# Designing a minibinder against a ComF family protein

The starting design is a 75-residue minibinder that lays a loop and a sheet against a mostly loop-built surface of a ComF family protein from Coriobacteriales.

Target sequence: MEKDRSYLERALDALEETLWPTRCVGCDAVGELLCESCRSELPWIDQSRACPVCGAPYGRMVCTECKRDWPGDGVACALSYEGVARRIVTTYKDHHETRLAALIAQGLWKLLQELSETADAEGSPRLDLSSLDGIVVVPDTAEARTRRGFDHMELIGKHLSRLSGLPLFALLENRSTADLRHLGKEERARQMESAIACTQSTFGMRLLLVDDVITTGTTVKSCIRSLKAQGAPYVFTAAFARVW

Starting design: MDTVTVEFAGFTFTFPRTADADKHWMPKRATYQDPETGEDVVVLVSAKFGDDDVTVRIRARLGDKPIDKKIETLR

On the binder's loop, H24 hydrogen-bonds to target E154, while W25 rests on target P167 and F169 and pairs backbones with L168. From the sheet, binder P27, R29, T31 and V42 meet target F169 and the S201 to M205 stretch, and binder L44 touches target D133. Binder R57 reaches target G165 and P167, and binder R59 and R61 form salt bridges with D133.

All structures and binding effects here are computed, not measured. Each step mutates the working design, the best so far, and is compared with it. Mutations are always in the binder, and residues numbered above 100 belong to the target.

## The loop and the sheet's arginines

Step 1. What does H24F+R29Q+R57W do to the starting design?

Prediction: The calculation strongly disfavors it. No reliable pose emerges, so the new contacts are unknown. The mutations remove the histidine that bonds to target E154 and the arginines that bond to the target backbone at S201, F203 and G165, but their effects cannot be separated.

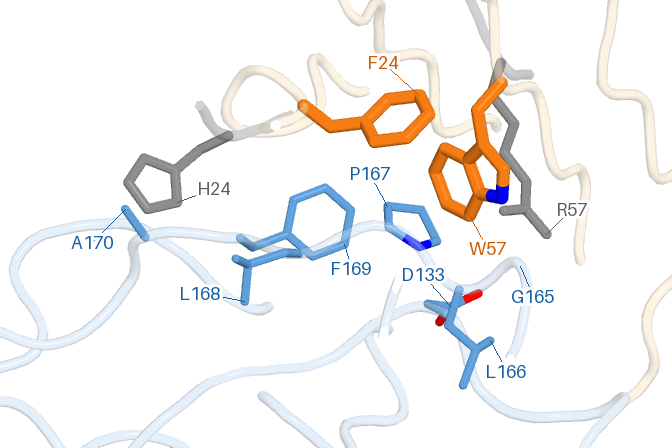
H24F and R57W near target G165 to A170, with old side chains gray, new ones orange and target residues blue. These views use one predicted model apiece and draw its polar contacts as dashes; some don't hold up in repeat predictions, and the text doesn't count them.

Step 2. How does H24D+R61Y+D64Q fare?

Prediction: Binding is predicted to weaken greatly, and the binder cannot be placed with confidence. D24 would put a negative charge beside target E154, and tyrosine cannot keep R61's salt bridge to D133, so either could be costly. Binder D64, in a loop, only grazed target R206.

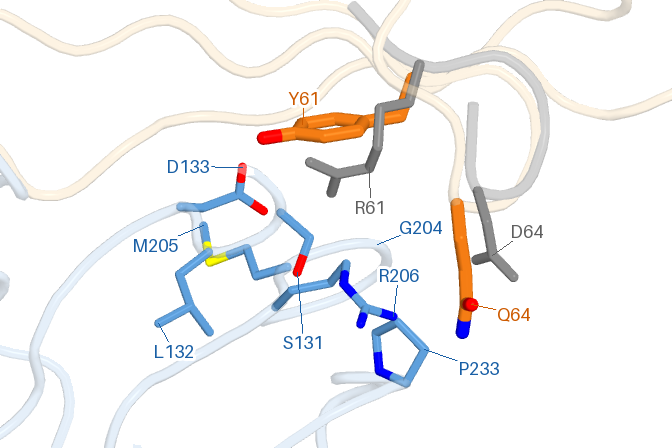
R61Y and D64Q, overlaid on the earlier pose, near target D133, G204 and R206.

Step 3. What follows from K23V+L44M+R57W?

Prediction: This set is heavily disfavored by the calculation, again without a dependable pose. Helix residue K23 only brushed target L168, and L44 lay against D133. R57W, shared with step 1, is a suspect, since tryptophan lacks arginine's long, flexible reach toward the G165 backbone.

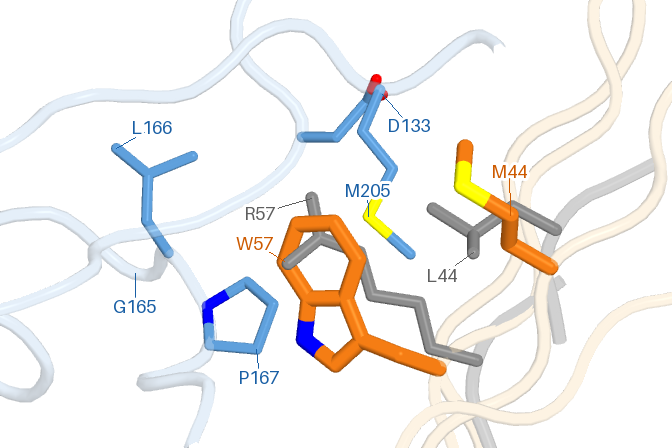
R57W and L44M near target D133, G165, P167 and M205.

## Around target D133 and F203

Step 4. What about K23R+L44M+R59V?

Prediction: The calculation is essentially indifferent, and the starting design stays. V59 loses the salt bridge to target D133 and the backbone bonds to S130 and L132, while R23 makes no lasting contact. New packing may compensate: M44 adds target M205, and binder W25, D64 and P66 settle against L168, R206 and S130, respectively. L44M is tolerable here, which adds to the suspicion on R57W.

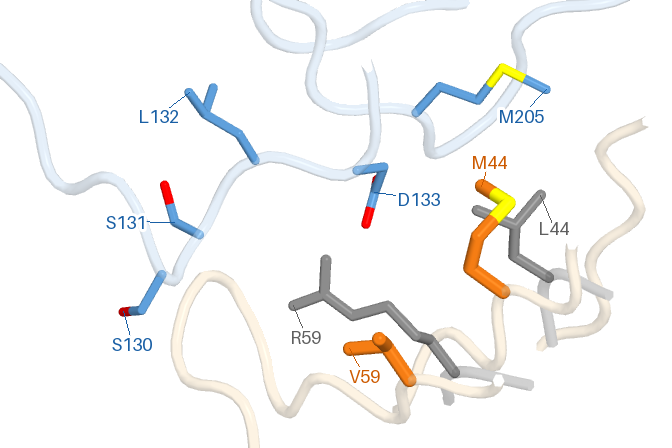
L44M and R59V near target S130, L132, D133 and M205.

Step 5. How does R29Q+R59K+K70R compare?

Prediction: It is predicted to strengthen binding and becomes the working design. Q29 gives up arginine's packing but keeps the hydrogen bonds to target S201 and the F203 backbone, a job suited to its amide. K59 retains the D133 salt bridge and the L132 backbone bond, though not the bond to S130. Position 70 stays off the interface. Binder P27 gains a backbone hydrogen bond to target Q200, perhaps because a smaller neighbor lets the strand settle, but no single mutation can be credited.

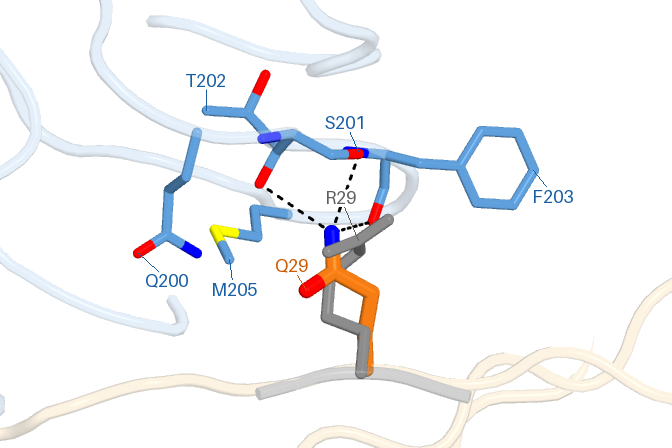
R29Q beside target Q200, S201, F203 and M205.

Step 6. What happens with W25S+V42I+K59R?

Prediction: A large loss of binding is predicted. S25 keeps the backbone pairing with target L168 and touches F169, but no longer covers P167. I42 adds contact with F203, while R59 touches D133 without the salt bridge or the L132 bond. Binder Q29 also loses its bond to the S201 backbone, and T31 leaves F203. Removing the broad tryptophan ring may unsettle the whole interface.

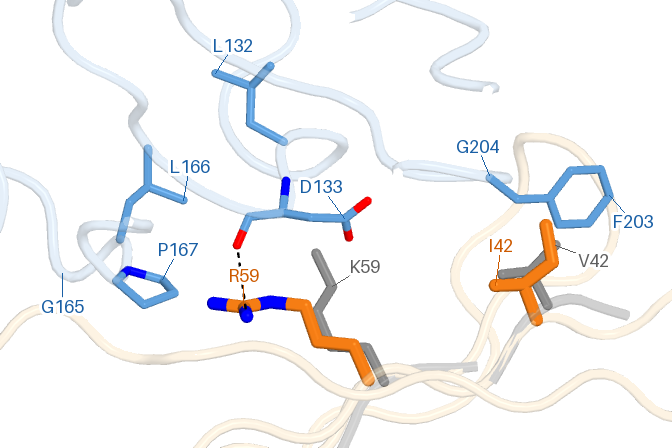
K59R and V42I near target L132, D133, F203 and G204.

## The loop and the middle of the sheet

Step 7. What is the effect of D20L+H24F+L74T?

Prediction: The calculation favors it, and all three mutations join the working design. F24 gives up the hydrogen bond to target E154 but packs against E154, L168, A170 and now F169, a largely nonpolar patch that suits a phenyl ring. Binder K23 gains a salt bridge to E154. Positions 20 and 74 make no steady target contact, though they could act indirectly. With H24F and R29Q both accepted, R57W looks the likeliest cause of step 1's result.

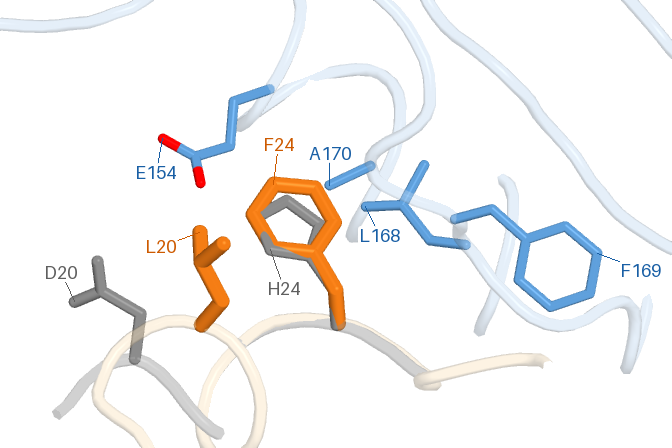
H24F and D20L, with target E154, L168, F169 and A170.

Step 8. Where does M26I+R57W+D68G lead?

Prediction: Modelled binding weakens sharply. W57 lies along target G165, L166 and P167 but loses the hydrogen bond to G165, suggesting that packing cannot replace it. I26 just grazes A170 and Q200, and G68 makes no contact, though glycine could loosen its strand. Binder P27 and R61 add packing on L171 and D133, respectively, but R61 also sits near the like charge of target R206.

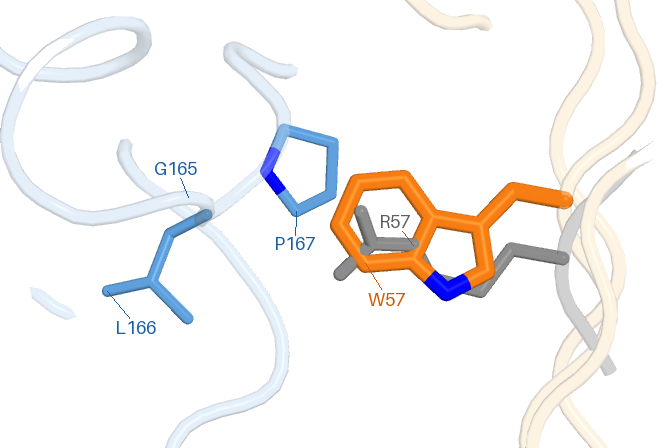
R57W beside target G165, L166 and P167.

Step 9. How is T31V+V42Q+R57V judged?

Prediction: It is strongly disfavored by the calculation. V31 still touches target F203, and Q42 trades packing on F203 for a bond to its backbone while staying against G204. The short V57 loses both G165 and P167, which is the most evident cost.

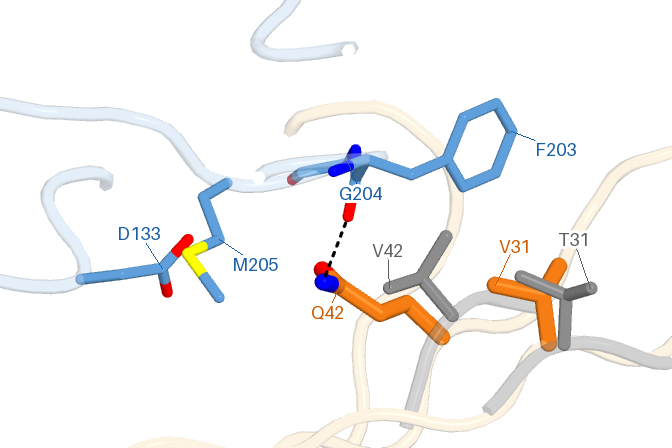
V42Q and T31V near target F203, G204 and M205.

Step 10. What comes of W25A+D68G+I71V?

Prediction: Much weaker binding is expected, with no trustworthy pose. Binder positions 68 and 71 had no steady target contact, whereas alanine removes the ring that covered P167 and F169. That points to W25A, although the two strand mutations could disturb the fold.

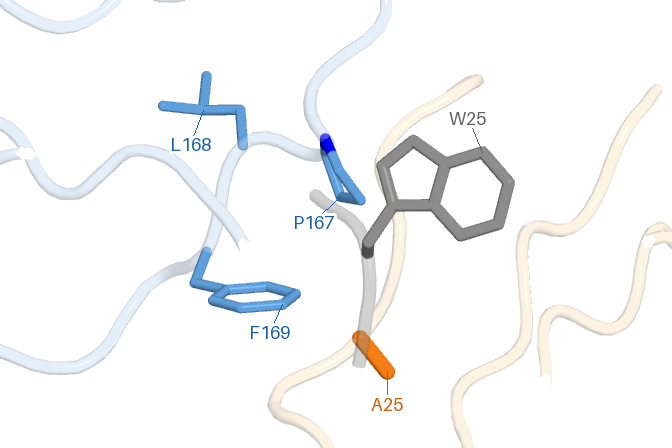
W25A, overlaid on the earlier pose, beside target P167, L168 and F169.

## The patch at target E154 and P167 to A170

Step 11. What does F24Y+Q29Y+K59H change?

Prediction: It is predicted to weaken binding. Y24 keeps its packing and adds a hydrogen bond to target E154, but binder K23 loses its salt bridge there. Y29 packs on S201 and F203 and still bonds to S201, yet drops the backbone bonds. H59 hydrogen-bonds to D133 in place of the salt bridge and the L132 bond. Binder R57 loses its bond to G165, and R61 nears target R206. These costs seem to outweigh the added packing, including that of W25 on L168 and R61 on D133.

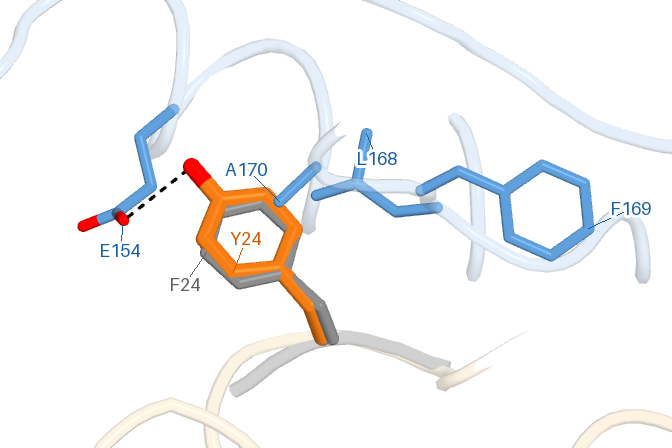
F24Y beside target E154, L168, F169 and A170.

Step 12. How does F24E+L44D+R57Y turn out?

Prediction: The calculation disfavors it by a wide margin and finds no convincing pose. E24 and D44 would replace nonpolar packing with acids beside target E154 and D133, respectively, inviting repulsion. Y57 also removes the arginine that bonded to G165.

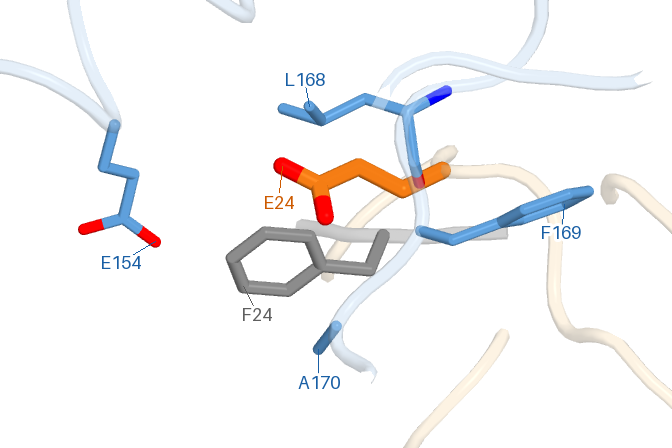
F24E, overlaid on the earlier pose, near target E154, L168, F169 and A170.

Step 13. What results from W25A+L44I+R57W?

Prediction: Predicted binding falls steeply. A25 loses target P167 and the backbone pairing with L168, and hardly reaches F169. W57 touches P167 without bonding to G165, and I44 keeps M205 but leaves D133. Binder K59 adds packing on D133, while T31 slips off F203. The losses at positions 25 and 57 probably matter most.

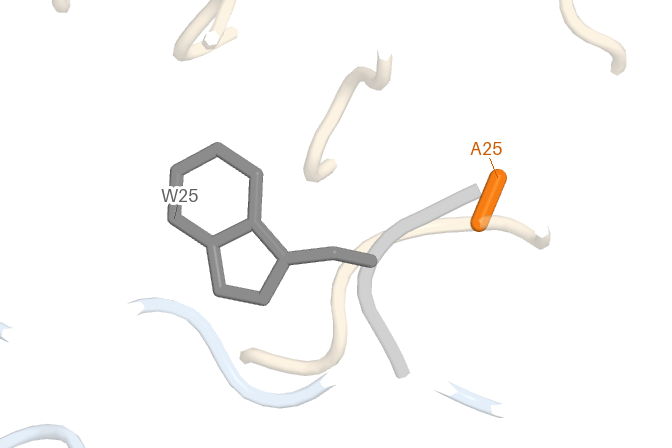
W25A, with the old binder overlaid on the new pose and no target residue near enough to draw.

Step 14. What is the verdict on K23H+F24W+L44H?

Prediction: The combination is greatly disfavored by the calculation, and its pose is unresolved. Mostly neutral histidine is a poor substitute in K23's salt bridge to target E154. W24 may be too bulky for its patch, and H44 brings polarity toward target M205.

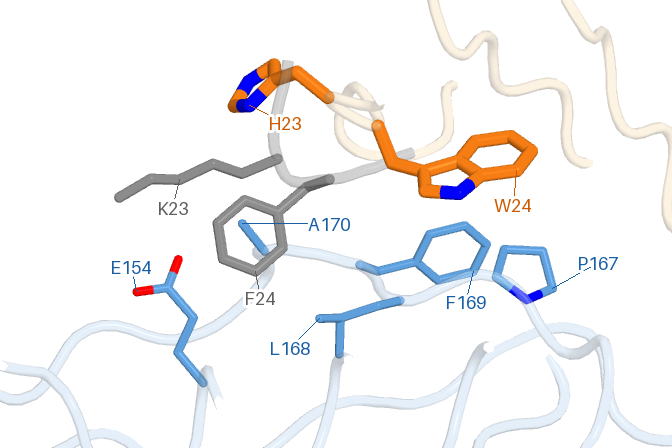
F24W and K23H, overlaid on the earlier pose, near target E154 and P167 to A170.

Step 15. How about K23N+W25L+Q29S?

Prediction: These mutations are predicted to weaken binding substantially and yield no credible pose. N23 has no charge to pair with target E154, L25 offers less surface for P167 and F169, and S29 may be too short to bond to S201 and F203. Any of these could contribute.

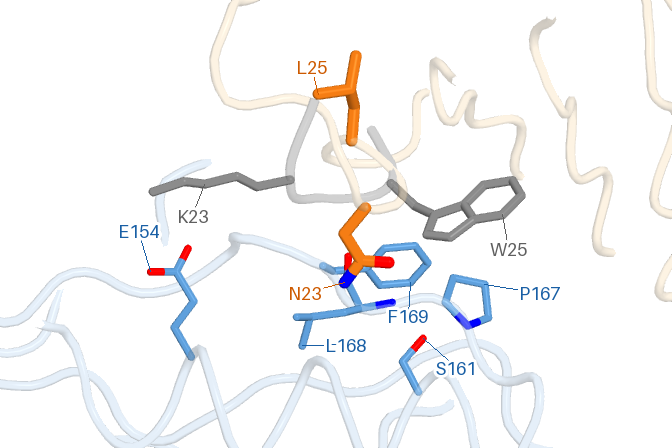
W25L and K23N, overlaid on the earlier pose, near target E154, P167, L168 and F169.

## What the target asks of a binder

The best design comes from step 7 and carries D20L+H24F+R29Q+R59K+K70R+L74T. The calculation favors it strongly over the start and models its interface with confidence.

Final design: MDTVTVEFAGFTFTFPRTALADKFWMPKQATYQDPETGEDVVVLVSAKFGDDDVTVRIKARLGDKPIDKRIETTR

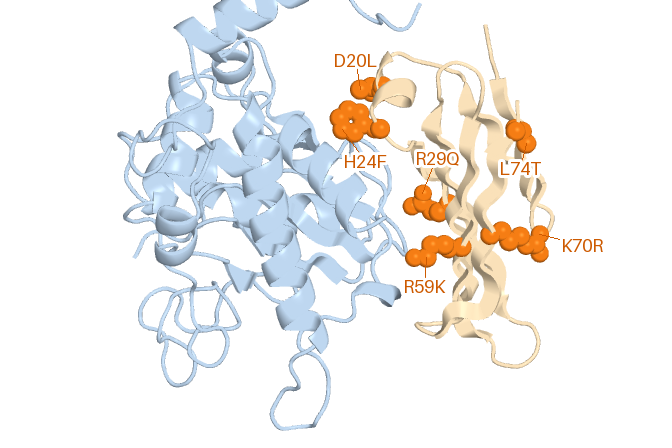
The final complex, with the target pale blue, the binder pale orange and the side chains that differ from the start as orange spheres.

The predictions favor an aromatic pair, binder F24 and W25, over target P167 to A170, with K23 supplying a positive charge for E154. They also favor binder R57 bonding to the target G165 backbone. Every variant replacing W25 or R57 is strongly disfavored, though each carries other mutations too.

Along the target's Q200 to M205 stretch, the preferred binder has P27, a hydrogen-bonding glutamine at 29, and modest packing side chains at 31, 42 and 44. Target D133 is met by positive charges at binder 59 and 61, although the one at 59 appears dispensable when other packing compensates.

The predictions argue against acids facing target E154 or D133, smaller side chains at binder 25, and trading the backbone-directed hydrogen bonds at 29 or 57 for aromatic bulk.